Shaping a minibinder against a cyanobacterial anti-sigma factor antagonist

The target was an anti-sigma factor antagonist from Cyanobacteriota, with this sequence: MMSTQEFQLILLQPPERLDENGGSALETQLARLLPQKQALWVIDLAQVDFMDSAGLVSLVSGLKSARQIGCRLVLCNVQASVRLVLELTQLDSVFEIFDSL

The starting design was a 94-residue minibinder: SRLERIRDKIIRLFEELFEEEDEDDWGEWFDFDDDDDESPIYREFSLFRQFTENPSSISSLISVLLRFINYFAARGAPELLEALRRYLALLLAQ

Predicted structure:
Amino acid sequence: MMSTQEFQLILLQPPERLDENGGSALETQLARLLPQKQALWVIDLAQVDFMDSAGLVSLVSGLKSARQIGCRLVLCNVQASVRLVLELTQLDSVFEIFDSL
Amino acid sequence: SRLERIRDKIIRLFEELFEEEDEDDWGEWFDFDDDDDESPIYREFSLFRQFTENPSSISSLISVLLRFINYFAARGAPELLEALRRYLALLLAQ
């Protein structure tokens, strides 16, 4: 018998930069929120206008963590600078991305 | 391994670019007012070689790969670009 308490939505809104500091903060928040059941992890990138290799590693690490425990990770509101990195690396086909609401 | 095979392909393709531009002209190719003895591209390539031999430096290796991908995407080196992308994908899949 499924109930609403077995499904969780986790929303994270990283600030301006997904760099070493921003990526580390995201990883820390995801680690503290590791649910014991299926969840939807939403990373809202509306305020993020910069991403480097450390941030990319953190996003990919988050995706791997979600998959290991049976959670979906999705990205939304991806700005042009971040979208360019994902397109250049072809990771835009790996992440589940919603452009906007 | 696939990583080693692609690594070797990247090295070969990069060295072919050195031959096309003359090895001594890489500084001139990027900057005719050369304030550094070693061009950024020589340093990046040296770091790439070093980091592919030491997997514990994955974040630094990915940073070099992203700079290469961005650089060559603008300059029409499609075989090298594809190899760099494949290498990155395999690293991230680990």

The site was mostly helical and drew on two stretches of the target, Ser53 to Arg67 and Val85 to Val94. It combined leucines and valines with polar residues such as Ser53, Lys64, Thr89 and, in a loop, Gln90. All structures and outcomes here were computed, and none was tested in the laboratory.

Each candidate carried mutations in the working design, the best binder up to that point, and was compared with it. The starting design had no reliable placement on the target.

A93E, near the end of the binder's fourth helix, was predicted to impair binding. It replaced a methyl group with a negatively charged side chain. Neither version docked convincingly, so no contact could explain the difference.

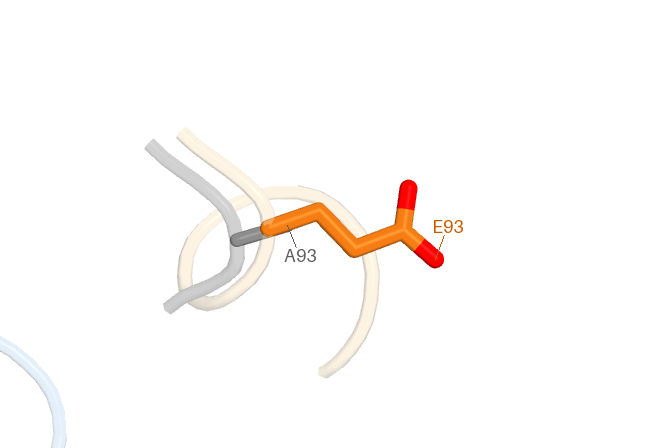
A93E, with the old binder overlaid on the new pose and no target residue near enough to draw; close-ups show old side chains in gray, new ones in orange and target residues in blue. Only one of the repeated predictions is pictured each time, with dashes for its possible hydrogen bonds; some don't hold up in repeat predictions, and the text doesn't count them.

The pair L66D/L88F was also predicted to impair binding. One leucine, in the third helix, became an acid, and another, in the fourth, became aromatic. Burying aspartate is generally costly, but the placement stayed uncertain and the two effects could not be separated.

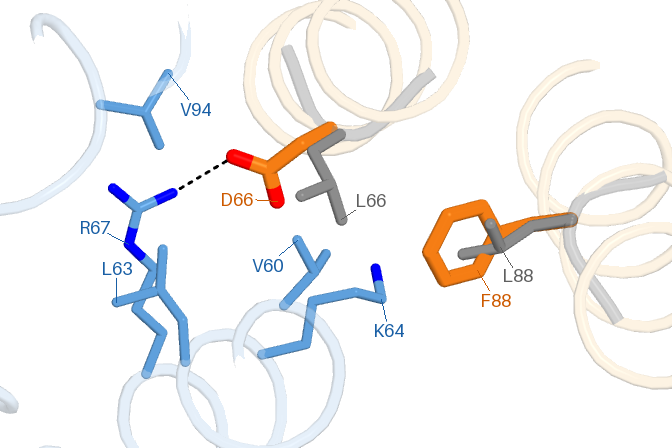
L66D/L88F near target Val60, Leu63, Lys64, Arg67 and Val94, with the old binder overlaid on the new pose.

With S59D/R85K, predicted binding declined. The candidate added a negative charge to the third helix and kept a positive one in the fourth, though lysine offers fewer hydrogen-bond donors than arginine. No dependable interface emerged to show which mattered.

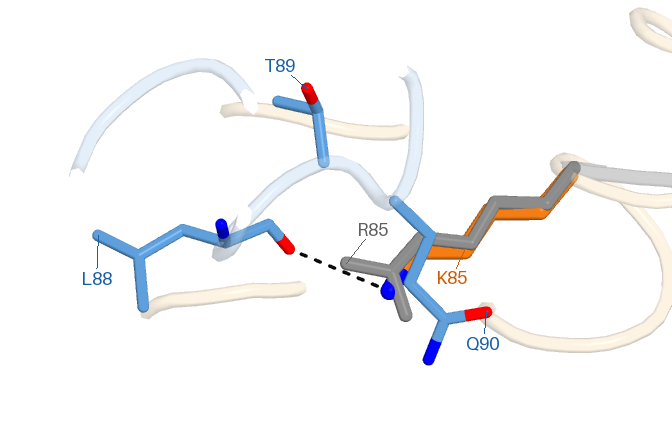
R85K near target Leu88, Thr89 and Gln90, with the old binder overlaid on the new pose.

Q94W was predicted to weaken binding. It put a large aromatic ring on the binder's last residue, just beyond the fourth helix, and the complex remained poorly defined.

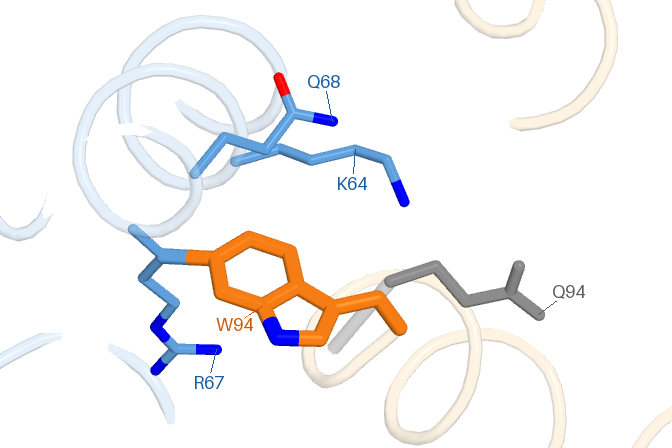
Q94W near target Lys64, Arg67 and Gln68, with the old binder overlaid on the new pose.

For S63Y, the prediction was impaired binding. Tyrosine kept a hydroxyl at this third-helix position while adding considerable bulk, but the binder still lacked a trustworthy position on the target.

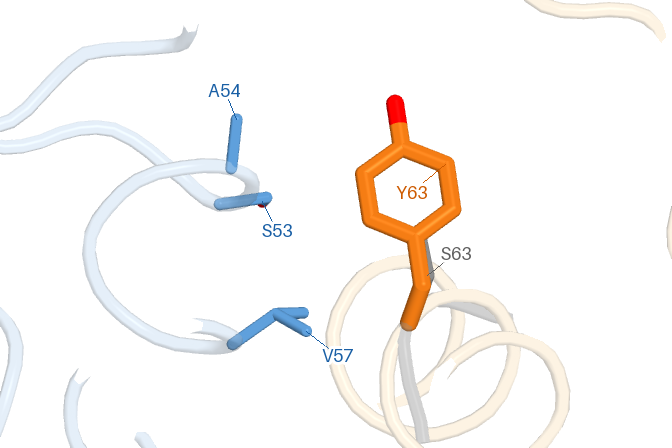
S63Y near target Ser53, Ala54 and Val57, with the old binder overlaid on the new pose.

R85E was expected to impair binding. It reversed a charge on the fourth helix, exchanging hydrogen-bond donors for acceptors, and again there were no reliable contacts to interpret.

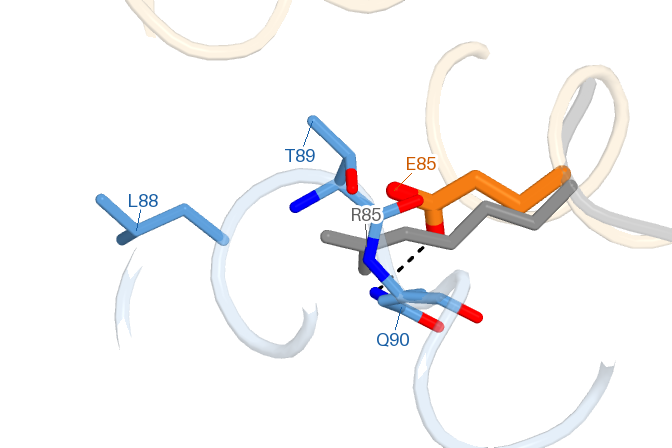
R85E near target Leu88, Thr89 and Gln90, with the old binder overlaid on the new pose.

I62Y, which replaced a branched aliphatic side chain in the third helix with a longer aromatic one, was predicted to impair binding. Its docking was uncertain too, and the starting sequence remained the working design.

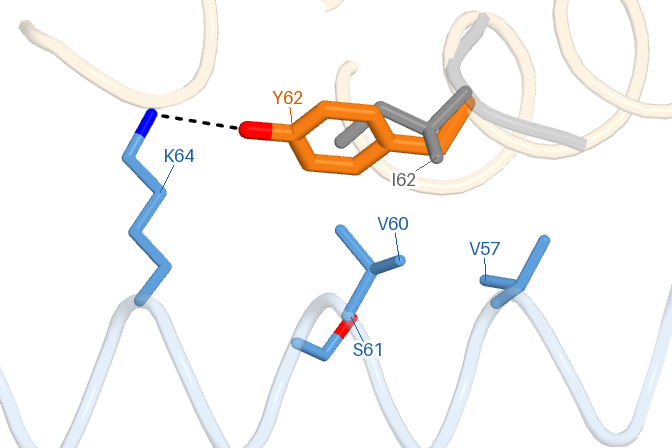
I62Y near target Val57, Val60, Ser61 and Lys64, with the old binder overlaid on the new pose.

A89W was predicted to improve binding greatly, and the binder now took up a well-defined position. From the fourth helix, Trp89 packed against target Gln90 and hydrogen-bonded to the backbone of target Thr89. Tryptophan pairs a broad nonpolar face with a ring NH donor, which probably suited this partly polar edge of the site in a way alanine could not. The mutation was carried forward.

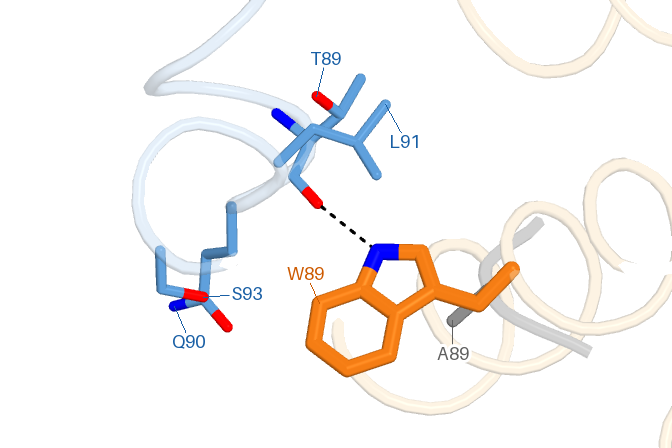
A89W with target Thr89, Gln90, Leu91 and Ser93.

A73R/A93S was predicted to impair binding. In the third helix, Arg73 packed against target Leu88, which alanine had only grazed, while Ser93 brushed target Lys64 as lightly as Ala93 had. These contacts did not explain the decline, and a gain in packing proved no guarantee of a better design.

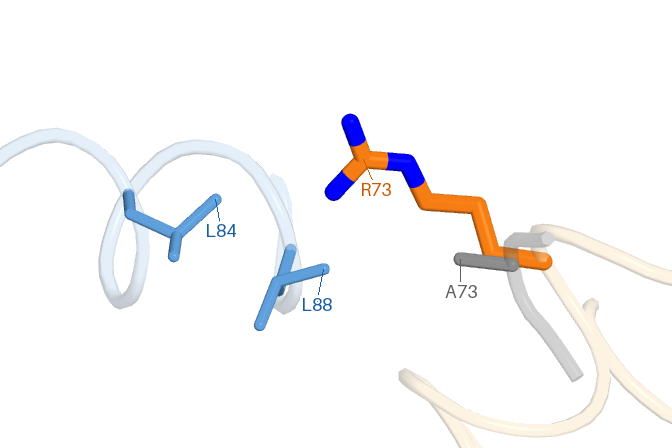
A73R with target Leu84 and Leu88.

I69L/L92E was predicted to impair binding severely, and the defined pose disappeared. Binder Ile69 had rested on target Leu88. Binder Leu92 had packed against target Val57, Val60 and Leu91, with its backbone hydrogen-bonded to target Lys64. Placing a carboxylate on that hydrophobic patch seemed the likelier cause, although neither mutation was tested alone.

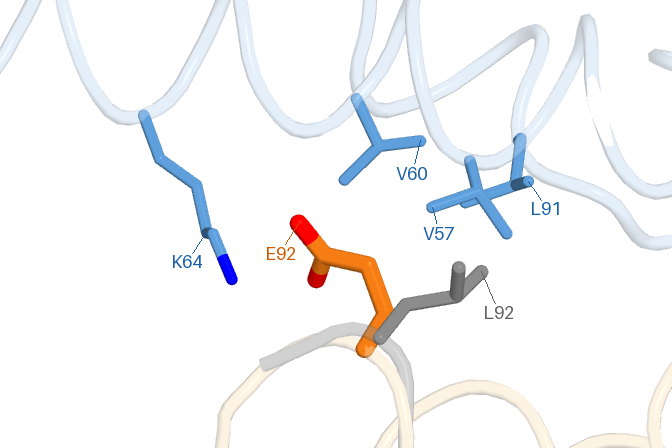
L92E with target Val57, Val60, Lys64 and Leu91, the candidate overlaid on the earlier pose.

I69G left predicted binding essentially unchanged. Glycine kept only a faint contact with target Leu88, and the binder shifted. Binder Ile62 gained packing on target Leu56 and Val57, and binder Leu65 on target Thr89. Meanwhile, binder Ser59 lost its backbone hydrogen bond to target Ser53, binder Asn70 left target Leu88, and binder Leu88 left target Thr89. Gains apparently offset losses, and the working design kept Ile69.

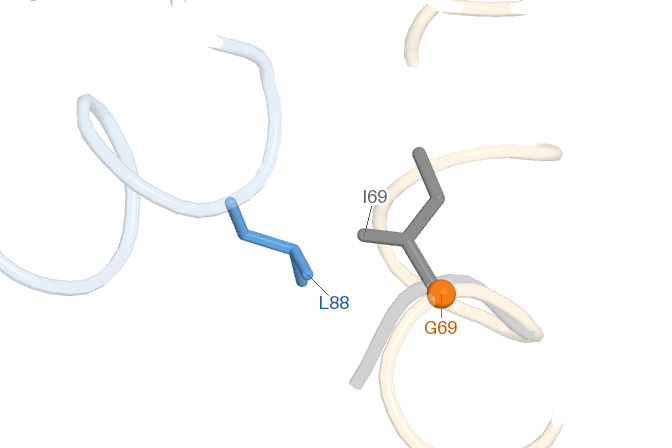
I69G with target Leu88.

A large loss of binding was predicted for I62V/R85L, which no longer docked reliably. Binder Ile62 had packed on target Ser53, while binder Arg85 had packed on target Gln90 and hydrogen-bonded to the backbone of target Leu88. Valine removed just one carbon, whereas leucine removed both a charge and the side-chain donors. Position 85 was therefore the stronger suspect, though the pair could not prove it.

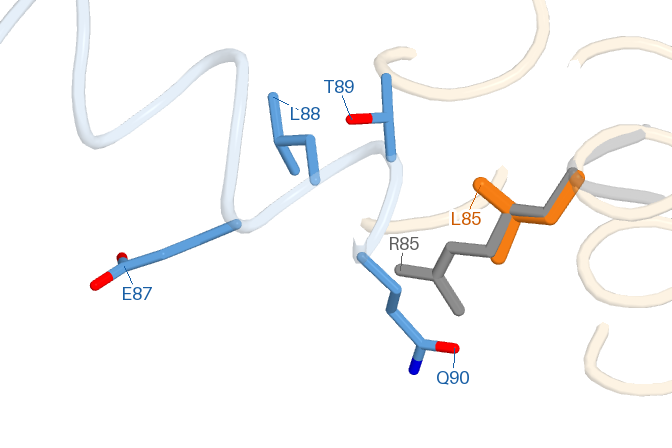
R85L with target Glu87, Leu88, Thr89 and Gln90, the candidate overlaid on the earlier pose.

I41V was predicted to impair binding sharply, with no credible pose remaining. Ile41, in the binder's second helix, had made no consistent contact with the target, so the interface offered no explanation. The isoleucine may have supported the binder's own fold.

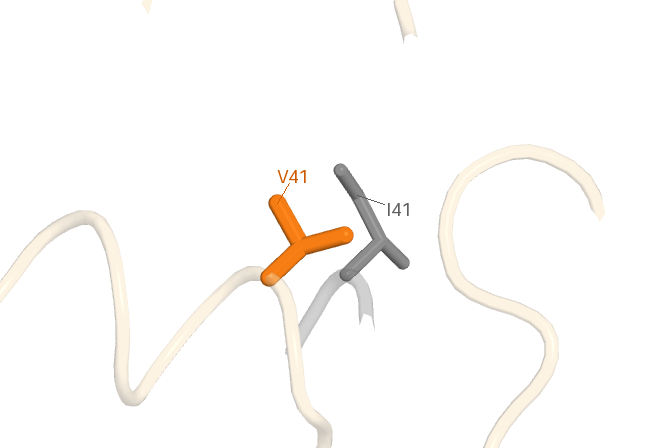
I41V, with no target residue near enough to draw.

L92F was predicted to impair binding. Phe92 kept leucine's packing on target Val57, Val60 and Leu91 and its backbone bond to target Lys64, and also reached target Leu56. Elsewhere, binder Asn70 lost its packing on target Leu88. The larger, stiffer side chain may have disturbed the fit of the neighboring helix, suggesting that shape mattered here as well as hydrophobicity.

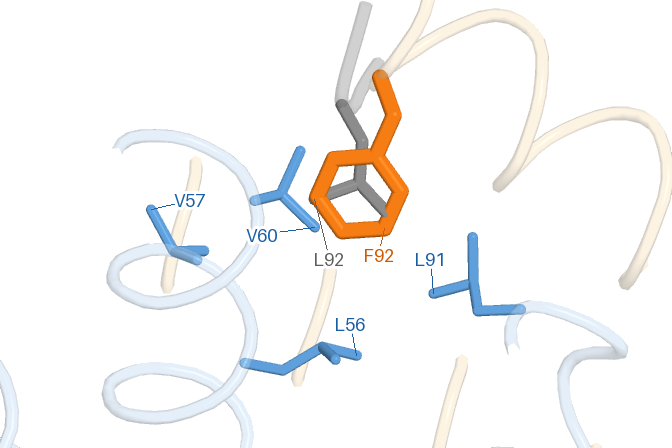
L92F with target Leu56, Val57, Val60 and Leu91.

Predicted binding fell with Q94N, which shortened the terminal side chain by one methylene. Both amides made only glancing contact with target Lys64, leaving the decline unexplained.

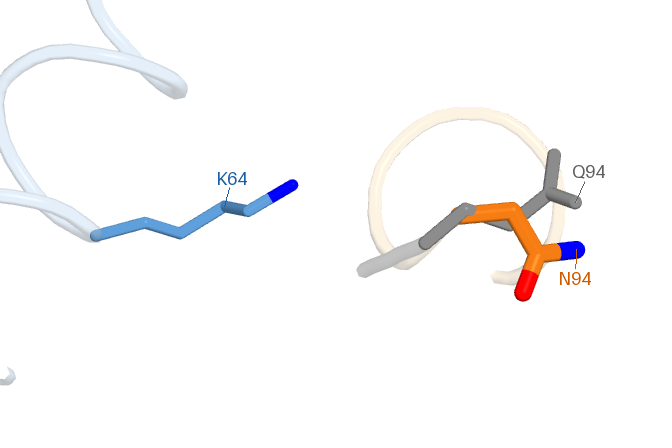
Q94N with target Lys64.

A93F was predicted to improve binding. Where alanine had scarcely reached target Lys64, phenylalanine packed against target Val60, Lys64 and Leu91, and binder Trp89 gained contact with Leu91 as well. The ring probably covered nonpolar surface left open by alanine, including the hydrocarbon stem of the lysine. That reading fitted the earlier glutamate and serine candidates, neither of which offered a large nonpolar face here. Phe93 joined Trp89 in the working design.

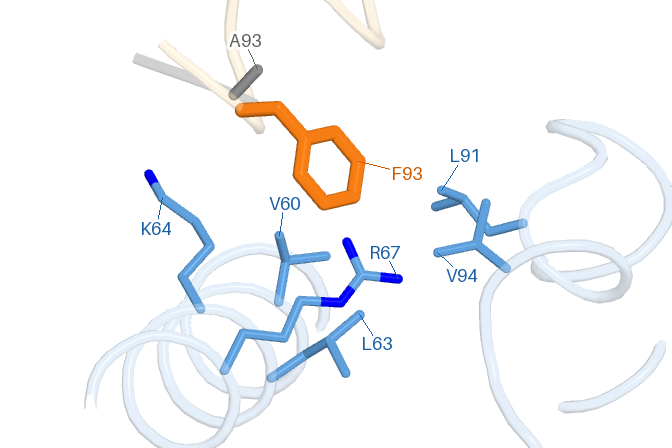
A93F with target Val60, Leu63, Lys64, Arg67, Leu91 and Val94.

R85Y was predicted to impair binding greatly. Like arginine, tyrosine hydrogen-bonded to the backbone of target Leu88 and packed on target Gln90, and it added packing on target Thr89. Farther away, binder Ser59 traded a hydrogen bond to target Ser53 for packing on target Ala54, and binder Leu66 lost contact with target Leu56. A hydrogen bond at position 85 was thus not enough. Since candidates with lysine, glutamate and leucine had also fared worse, arginine's combination of reach, charge and donor geometry may have been important.

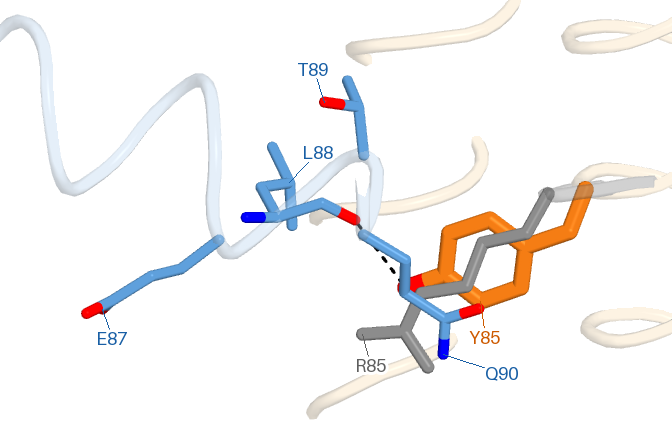
R85Y with target Glu87, Leu88, Thr89 and Gln90.

S59A/I62V was predicted to improve binding. In the third helix, Ala59 gave up serine's side-chain hydrogen bond to target Ser53, kept the backbone one and packed on target Ala54. Val62 still packed on target Ser53 and added target Val57. Smaller nonpolar side chains may have let the helix sit more snugly, consistent with the poorer showing of the Asp59 and Tyr62 candidates, but neither mutation could take sole credit. Valine's presence here also strengthened the suspicion that R85L had caused the earlier collapse. Both mutations were kept.

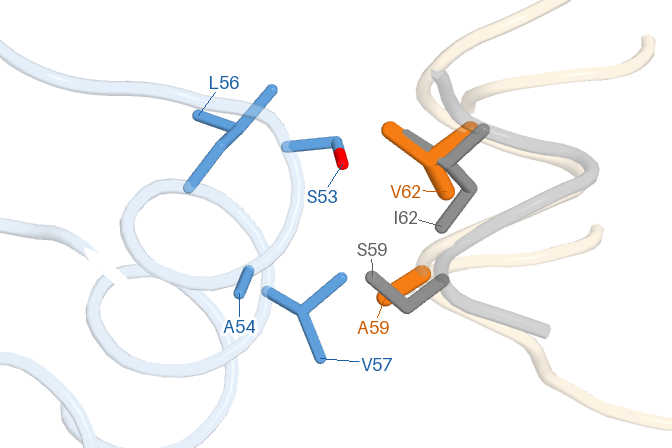
S59A/I62V with target Ser53, Ala54, Leu56 and Val57.

The best design overall carried S59A/I62V/A89W/A93F, had a confidently modelled interface and was predicted to bind far better than the start. Its sequence was: SRLERIRDKIIRLFEELFEEEDEDDWGEWFDFDDDDDESPIYREFSLFRQFTENPSSIASLVSVLLRFINYFAARGAPELLEALRRYLWLLLFQ

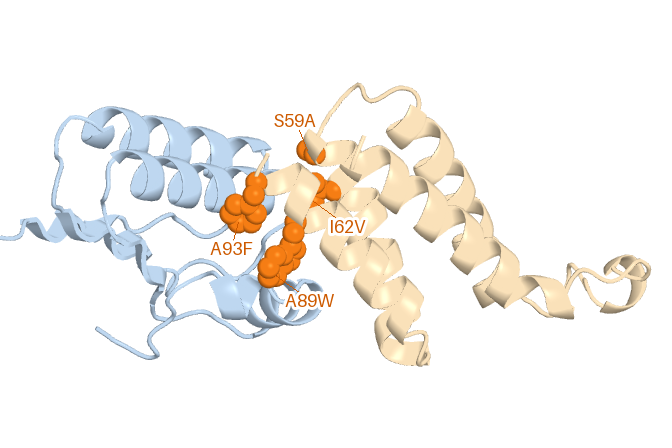
The final complex, with the target in pale blue, the binder in pale orange and side chains that differ from the start as orange spheres.

The predictions favored an interface carried by the binder's third and fourth helices. On the fourth, they favored tryptophan at 89, bonded to the backbone of target Thr89 and packed on target Gln90, Leu91 and Val94. Position 93 did best with phenylalanine, lying against target Val60, Leu63, Lys64 and Leu91, and position 92 with leucine, on target Val57 and Val60. Arginine was preferred at 85, bonding to the backbone of target Leu88, and glutamine at 94, whose backbone ultimately bonded to target Lys64.

On the third helix, the predictions favored compact nonpolar residues at 59 and 62, facing target Ser53, Ala54 and Val57. Binder Leu66 covered target Ser53, Leu56 and Val85, while binder Ile69 and Asn70 rested on target Leu88, although the side chain at 69 appeared dispensable.

The predictions argued against replacing binder Arg85, enlarging Leu92, trimming Ile41 despite its lack of steady target contact and, less certainly, putting acids at 66, 92 or 93. Aromatic rings were favored where they replaced the alanines at 89 and 93, but at none of the other positions tried.